# Reading a binder through its mutations: a strand-rich minibinder against a DUF4268 domain protein

The target is a DUF4268 domain-containing protein from Bacillus, possibly shown here as one domain of a longer chain. Its structure with the binder and every binding change below are model predictions, not observations.

Target sequence: MFRWFQKNNKVNEEKDEQYLEIKNEQINEQLKQKIMELESISEDICSKYQKIYEERFAQKGKLNLKLSIKRDIDGDELEELTSKNCLEYEYRSEINFEYDASKSWEVCTISLWYYYQGYRKSSSIGTLYSGTINELEEEVKATLEELLHSEDN

The binding site combines strands, a helix and loops. One target strand, around Lys103 to Ser111, offers its backbone along with Trp105 and the acidic Glu106. A nearby helix adds Glu139, Thr143, Glu146 and Leu147, and the start of the chain adds Trp4.

The binder is a 93-residue minibinder. In its modelled starting pose, strand 4 (Arg65 to Leu73) runs beside that target strand, and helix 1 covers Trp105.

Starting binder sequence: MAEKLEVRLIPLPDGGLDVRVKRVRDDGSITASIDIPPVSPDQLLEAIAAAVASVASRVVDPDLRRIRVRVRLDGDVIDIDVTVRPSARRRRR

Folding the sequences together gives this model.
Amino acid sequence: MFRWFQKNNKVNEEKDEQYLEIKNEQINEQLKQKIMELESISEDICSKYQKIYEERFAQKGKLNLKLSIKRDIDGDELEELTSKNCLEYEYRSEINFEYDASKSWEVCTISLWYYYQGYRKSSSIGTLYSGTINELEEEVKATLEELLHSEDN
Amino acid sequence: MAEKLEVRLIPLPDGGLDVRVKRVRDDGSITASIDIPPVSPDQLLEAIAAAVASVASRVVDPDLRRIRVRVRLDGDVIDIDVTVRPSARRRRR
């Protein structure tokens, strides 16, 4: 996505098969429960993999590894936000990876749910991670391996 | 179809920073920003990284679902690298 005046390889715009576009008629209590369950499982995954990887990260000088669920409404990361807010407009949840290395700070994210409102040209009003739990764990593990082995310039 | 993302840090009079992210497309661009209040020097890189990640997640299409932000201090220069990562399944191909 973002390049600070540097040339980077661009991720193509191919449709991501692990995400579903949600339409207005699908907004109901059943969807809310699915989102709350996804976020709850993701919290468990965060705790599990932080424990598995934090010592390995520290041995590479990558300190304070933290995996967590980040929530915001239109960019406002209010601490009182929980999964129960997931059907508030502009709500977004994501798995957040972060750590510091002496002169750098890194953040990595995996989106879980985004409930958007506004003038989007498609009929969808939300984007939901739809992979299996195993696929989500694989995504988290692969991300950690990539971050663990990345070198600082 | 080419997409470019530009990040700018603009000093504010109160000692804070305005973090701007511009998404450049063939048919135009979209810009969003967030202000960081003054923070201690040891919190600066973390605050910038969080702000960039937050703005990026608000201004871009759902196809920007796996974002990596690295903020590095090199002397007086703050180097910001933002990438969109493919899924693990696609990285194995």
């Amino acid at each position: 996505m973002f390049r600070w005046f540097q040339k980077n390889n661009k991720v193509n715009e191919e449709k991501d098969e692990q995400y579903l576009e949600i339409k207005n008629e699908q907004i109901n209590e059943q969807l809310k429960q699915k989102i709350m369950e996804l976020e709850s499982i993701s919290e468990d995954i965060c705790s599990k993999y932080q424990k598995i990887y934090e010592e390995r990260f520290a041995q590479k000088g990558k300190l304070n590894l933290k995996l967590s669920i980040k929530r915001d409404i239109d960019g406002d990361e209010l601490e009182e936000l929980t999964s129960k807010n997931c059907l508030e407009y502009e709500y977004r949840s994501e798995i957040n990876f972060e750590y510091d290395a002496s002169k750098s700070w890194e953040v990595c994210t995996i989106s879980l749910w985004y409930y958007y409102q506004g003038y989007r040209k498609s009929s969808s009003i939300g984007t939901l991670y739809s992979g299996t739990i195993n696929e989500l764990e694989e995504e988290v593990k692969a991300t950690l391996e990539e971050l663990l082995h990345s070198e600082d310039n | 179809m080419a997409e470019k993302l530009e990040v700018r840090l603009i000093p504010l009079p109160d000692g804070g920073l305005d973090v701007r992210v511009k998404r450049v497309r063939d048919d135009g661009s979209i810009t969003a920003s967030i202000d960081i209040p003054p923070v201690s020097p040891d919190q600066l890189l973390e605050a910038i990284a969080a702000a960039v990640a937050s703005v990026a997640s608000r201004v871009v299409d759902p196809d920007l679902r796996r974002i990596r932000v690295r903020v590095r201090l090199d002397g007086d220069v703050i180097d910001i690298d933002v990438t969109v990562r493919p899924s693990a399944r696609r990285r194995r191909r």

Each design below is compared with the reference, meaning the best design so far.

## R66I

Binder Arg66 sits on strand 4 and forms a salt bridge with target Glu139. The mutation puts isoleucine there. How does this design compare with the reference?

Result: It probably underperforms the reference, which stays in place. The model finds no dependable placement for Ile66. A likely reason is that isoleucine has no charge to offer Glu139.

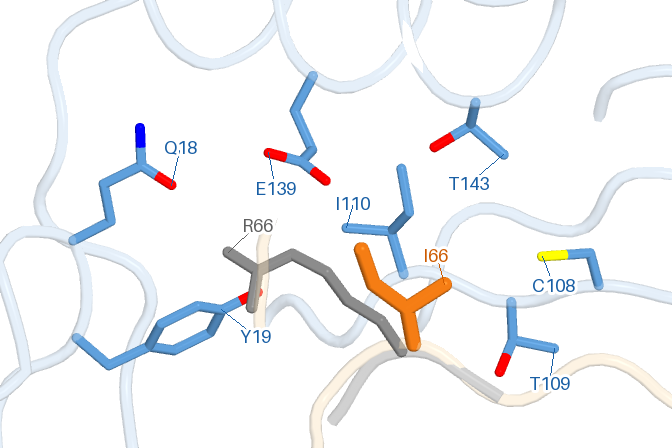
Close-up of R66I, with the old side chain in gray, the new one in orange and target residues Gln18, Tyr19, Cys108, Thr109, Ile110, Glu139 and Thr143 in blue. Dashes in these pictures mark polar contacts in a single prediction; the discussion ignores those that don't recur across predictions.

## R66Q + R72Q + D79E

Three mutations arrive together. Arg66 bridges to target Glu139, Arg72 on strand 4 lies against Ser104 and Asn153, and Asp79 on strand 5 only grazes Trp4. Is this design likely to be stickier toward the target?

Result: Yes, it is predicted to be stickier, and it becomes the new reference. Gln66 now rests on Cys108 and hydrogen-bonds to Thr143, Gln72 keeps Ser104 but not Asn153, and Glu79 has no lasting contact. Glutamine's polar side chain may suit Thr143, but the three mutations share the credit.

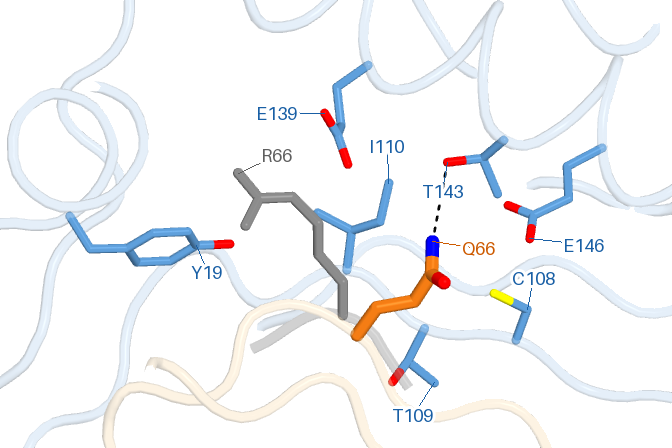
Close-up of R66Q with target residues Tyr19, Cys108, Thr109, Ile110, Glu139, Thr143 and Glu146.

## I67V

Ile67 is on strand 4, where its backbone pairs with the backbone of target Thr109. Valine is a slightly smaller side chain of the same greasy kind. What is the predicted effect on binding?

Result: Positive, by the model's estimate, and V67 is carried forward. The backbone pairing stays, and the backbone of Val67 makes a further hydrogen bond to Thr109. As the pose shifts, binder Asp61 gains a salt bridge with target Arg92 and contact with Tyr114, while Gln66 loses its bond to Thr143 and Arg85 its bridge to Glu146. The new pairing of opposite charges at Asp61 may outweigh those losses.

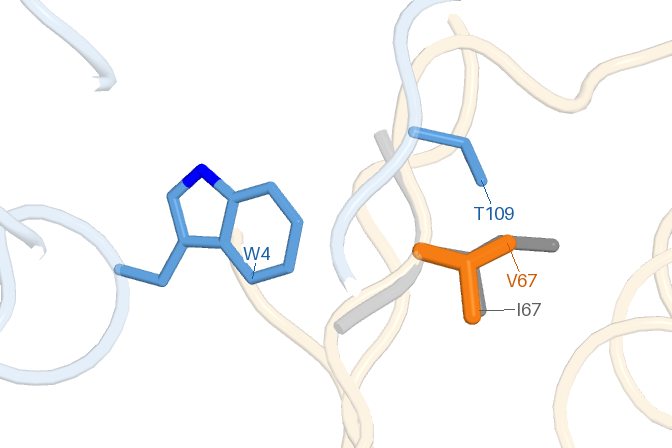
Close-up of I67V with target residues Trp4 and Thr109.

## T83S

Thr83 lies on strand 5 and has no lasting contact with the target. Serine keeps the hydroxyl and drops a methyl group. How does this design compare with the reference?

Result: It probably underperforms the reference by a wide margin, so the reference stays. The model no longer places Ser83 reliably. Since Thr83 hardly meets the target, the contacts do not explain so large a drop.

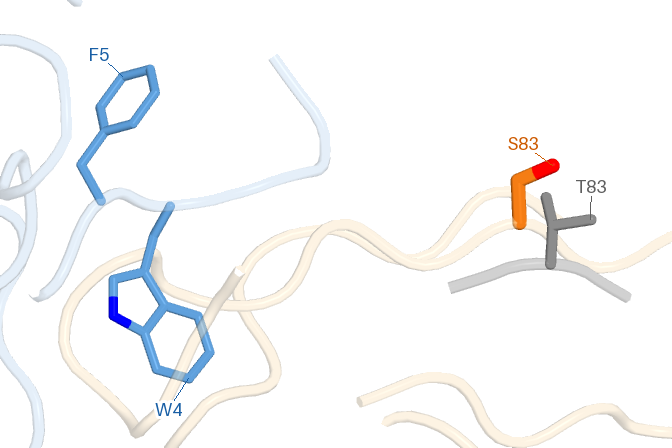
Close-up of T83S with target residues Trp4 and Phe5.

## E46Q + A50D + V84A

Glu46, on helix 1, covers target Trp105 but sits near Glu98, which is also negative. Ala50 on the same helix and Val84 on strand 5 have no lasting target contact. Is the triple mutation likely to make the binder stickier?

Result: No, it is predicted to be far less sticky, and the reference is kept. None of the three new residues gets a trustworthy position. A50D adds a charge and V84A trims a greasy side chain, but this design cannot say which mutation does the damage.

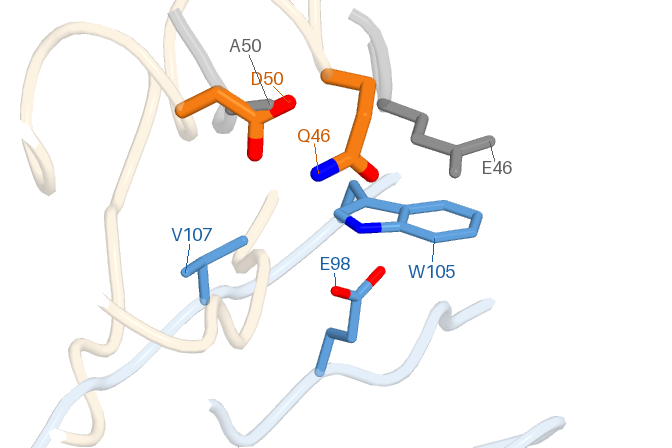
Close-up of E46Q and A50D, the variant laid onto the earlier design's pose, with target residues Glu98, Trp105 and Val107.

## E46Q

Here the helix 1 mutation stands alone. Glu46 still covers Trp105 with target Glu98 close by, and glutamine would remove the negative charge. What is the predicted effect?

Result: Negative, according to the model, and Glu46 remains. Gln46 still covers Trp105 and the clash of like charges is gone, so the local contacts do not explain the loss. Elsewhere, the backbone of Arg65 loses a hydrogen bond to Ser111. The predicted drop is smaller than the triple's, which suggests that A50D, V84A or both add to the harm there.

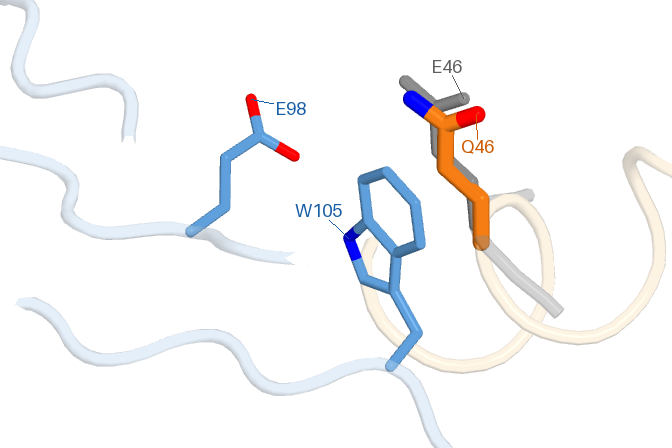
Close-up of E46Q with target residues Glu98 and Trp105.

## S57R + P86A + A88I

Ser57 on helix 1 brushes Arg92 and Glu94. Pro86 on strand 5 has no lasting contact. Ala88, in the loop that follows, touches Asp16 and hydrogen-bonds to it through its backbone. How does this design compare with the reference?

Result: It probably matches the reference, which is not replaced. Arg57 bridges to Glu94 but crowds the like-charged Arg92. Ala86 pairs its backbone with Asn12 and Glu14, and Ile88 pairs with Glu14. Against this, Ala49 loses Trp105, and Asp61 loses both Arg92 and Tyr114. Gains and losses may roughly cancel.

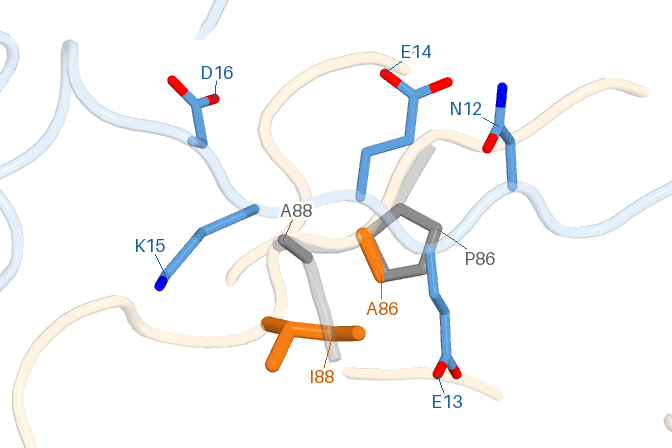
Close-up of A88I and P86A with target residues Asn12, Glu13, Glu14, Lys15 and Asp16.

## A88V

Ala88 is mutated alone this time, from the same reference, in which it contacts Asp16 by side chain and backbone. Is valine likely to make the binder stickier?

Result: No, the model expects it to be much less sticky, and Ala88 stays. Val88 leaves Asp16 and merely skims Gln18, while the backbone of Pro62 loses its hydrogen bond to Thr127. Extra size is not a full explanation, because the larger isoleucine is tolerated alongside S57R and P86A.

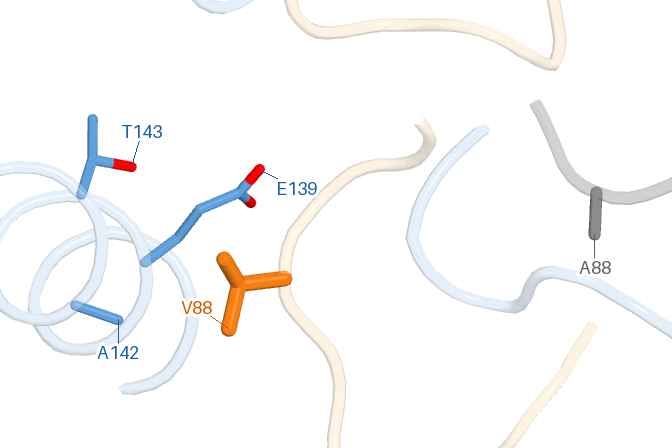
Close-up of A88V, the old binder laid onto the new pose, with target residues Glu139, Ala142 and Thr143.

## D61Q

Asp61, in the loop before strand 4, forms a salt bridge with target Arg92 and lies against Tyr114. Glutamine is neutral but still polar. What is the predicted effect?

Result: Neutral, as modelled, so Asp61 is retained. Gln61 hydrogen-bonds to both Arg92 and Tyr114 and still rests on Tyr114. Those polar contacts may make up for the lost charge.

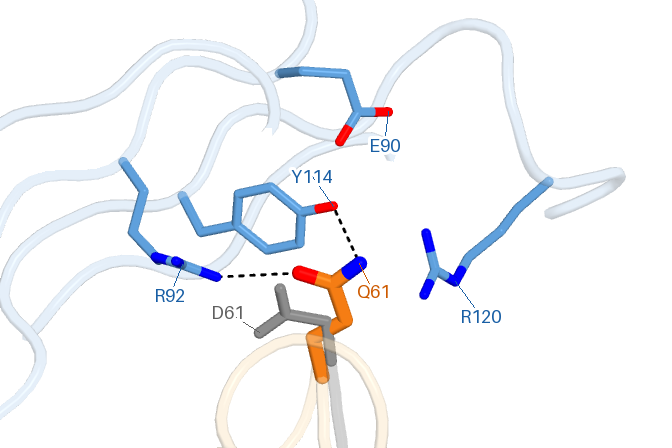
Close-up of D61Q with target residues Glu90, Arg92, Tyr114 and Arg120.

## E46R + D61A + R85F

Glu46 covers Trp105 near Glu98, Asp61 bridges to Arg92, and Arg85 on strand 5 bridges to Glu139. The mutations reverse the first charge and remove the other two. How does this design compare with the reference?

Result: It probably falls far short of the reference, which stays. Arg46 and Ala61 keep their aromatic neighbors, Trp105 and Tyr114, but Phe85 has no lasting contact. Losing two salt bridges is a plausible cause, though the mutations are not separated.

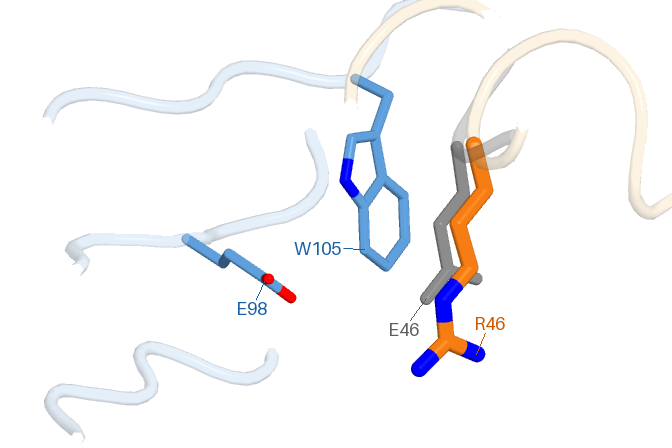
Close-up of E46R with target residues Glu98 and Trp105.

## Q66I

Position 66 returns, now starting from glutamine, which lightly touches target Thr109, Ile110 and Thr143. Is isoleucine likely to make the binder stickier?

Result: No, it is predicted to be far less sticky, and Gln66 stays. Ile66 again has no reliable placement. With isoleucine disfavored in place of either arginine or glutamine, a polar side chain seems to suit this spot better.

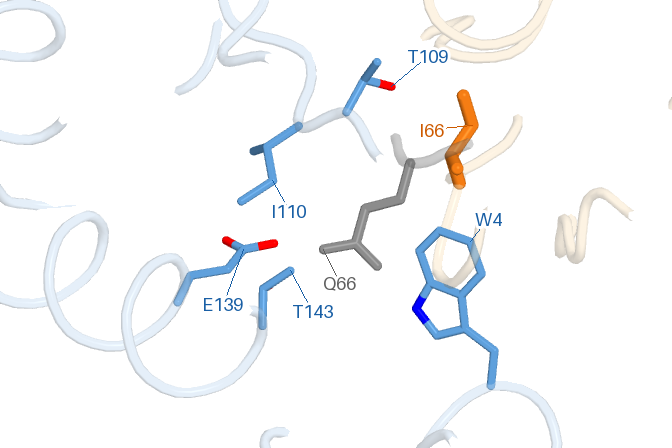
Close-up of Q66I, the variant laid onto the earlier design's pose, with target residues Trp4, Thr109, Ile110, Glu139 and Thr143.

## R68V

Arg68, on strand 4, forms a salt bridge with target Glu106 and lies against Cys108 and Leu147. Valine is greasy and uncharged. What is the predicted effect?

Result: Negative, and strongly so in the model; Arg68 is kept. Val68 has no settled position. It cannot replace the positive charge facing Glu106, which is the likely reason.

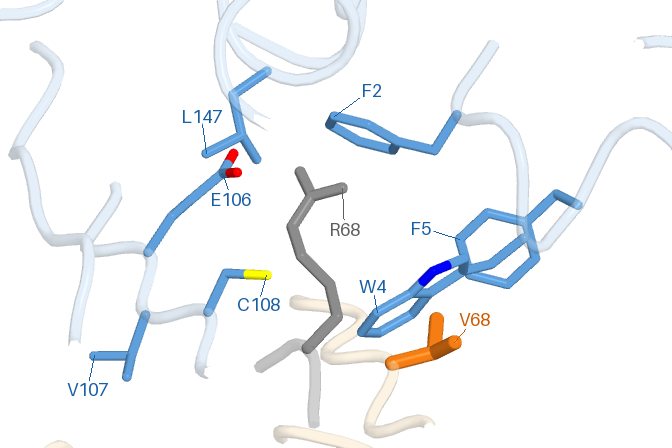
Close-up of R68V, the variant laid onto the earlier design's pose, with target residues Phe2, Trp4, Phe5, Glu106, Val107, Cys108 and Leu147.

## R68N

The same arginine, with the same contacts to Glu106, Cys108 and Leu147, now becomes asparagine, which is polar but neutral. How does this design compare with the reference?

Result: It probably underperforms the reference by a large margin, and Arg68 stays again. Asn68 is not placed dependably either. Polarity alone does not seem to be enough; the charge, the reach of arginine, or both may matter.

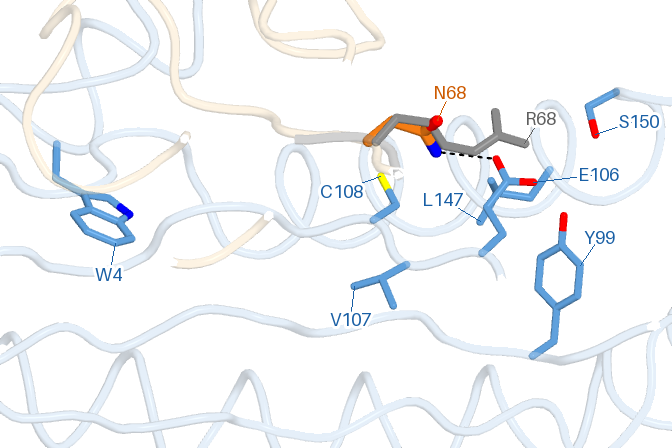
Close-up of R68N with target residues Trp4, Tyr99, Glu106, Val107, Cys108, Leu147 and Ser150.

## P86A

Pro86 on strand 5 has no lasting target contact. Alanine now replaces it without other mutations. Is the binder likely to become stickier?

Result: Yes, it is predicted to be stickier, and A86 joins the reference. Ala86 pairs its backbone with Asn12 and Glu14. Binder Glu3 also pairs with Val11, and Leu5 reaches Asn9, although Glu3 comes near the like-charged Glu13. Proline lacks the backbone N-H that alanine has, which probably explains the new pairing.

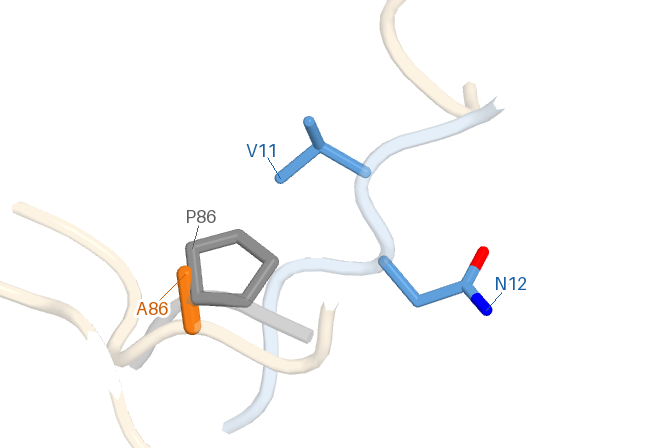
Close-up of P86A with target residues Val11 and Asn12.

## E3A + E46Q + S57R

Glu3 on strand 1 pairs its backbone with Val11 but sits near Glu13. Glu46 covers Trp105 near Glu98, and Ser57 has no lasting contact. What is the predicted effect of changing all three?

Result: Neutral, by prediction, so the reference is unchanged. Ala3 keeps the backbone pairing and rests on Val11, and Gln46 keeps Trp105. Arg57 bridges to Asp72 and Glu94 but again meets Arg92. Relief and new strain may offset each other.

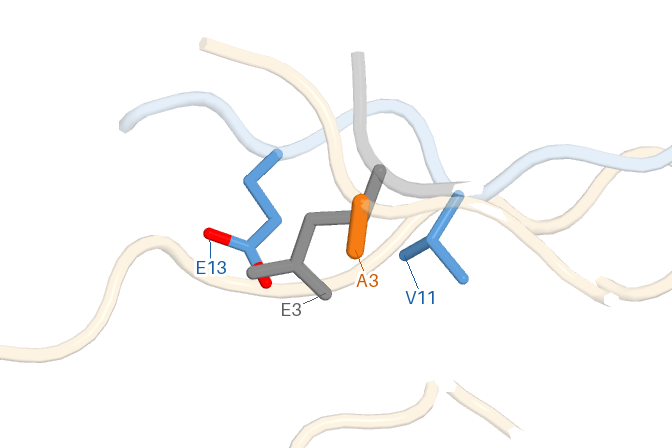
Close-up of E3A with target residues Val11 and Glu13.

## The best design

The best design overall is the one completed by P86A. It carries R66Q, I67V, R72Q, D79E and P86A, and is predicted to bind far better than the start.

Final binder sequence: MAEKLEVRLIPLPDGGLDVRVKRVRDDGSITASIDIPPVSPDQLLEAIAAAVASVASRVVDPDLRQVRVRVQLDGDVIEIDVTVRASARRRRR

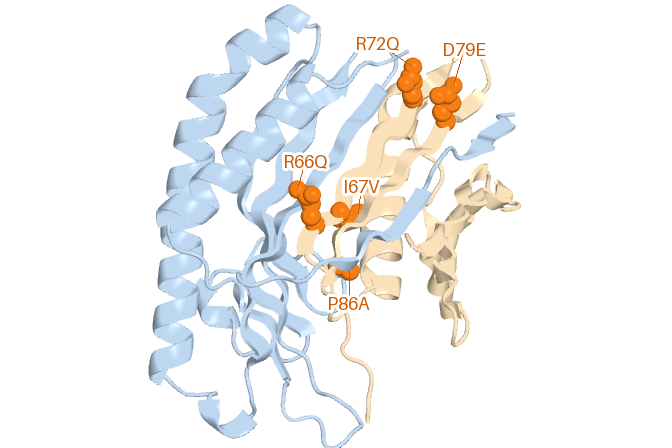
The whole final complex, with the target in pale blue, the binder in pale orange and the side chains that differ from the start as orange spheres.

## What this target wants from a binder

The predictions favor a binder that extends the target's strands. Strand 4 pairs its backbone with Lys103 to Ser111, and strand 5 does the same along Arg3 to Glu14. Position 86 should therefore leave its backbone free to pair: alanine is favored over proline.

Position 68 calls for arginine, which in the final model bridges to Glu106 and Glu146; valine and asparagine both fare far worse. Position 66 favors a polar side chain over isoleucine, and glutamine suits it within a winning combination. At position 67, valine is favored over isoleucine beside Thr109.

Position 61 needs a polar partner for Arg92 and Tyr114, and aspartate or glutamine will do. Alanine there is tried only within a losing combination, as is phenylalanine at 85. On helix 1, glutamate at 46 is the safer choice over Trp105: glutamine alone does worse, though it is tolerated in one combination. Arginine at 57 brings no clear gain, perhaps because Arg92 is so near.

The predictions advise against valine at 88 and serine at 83, even though the contacts leave both losses partly or wholly unexplained. A position with little target contact is not necessarily free to change.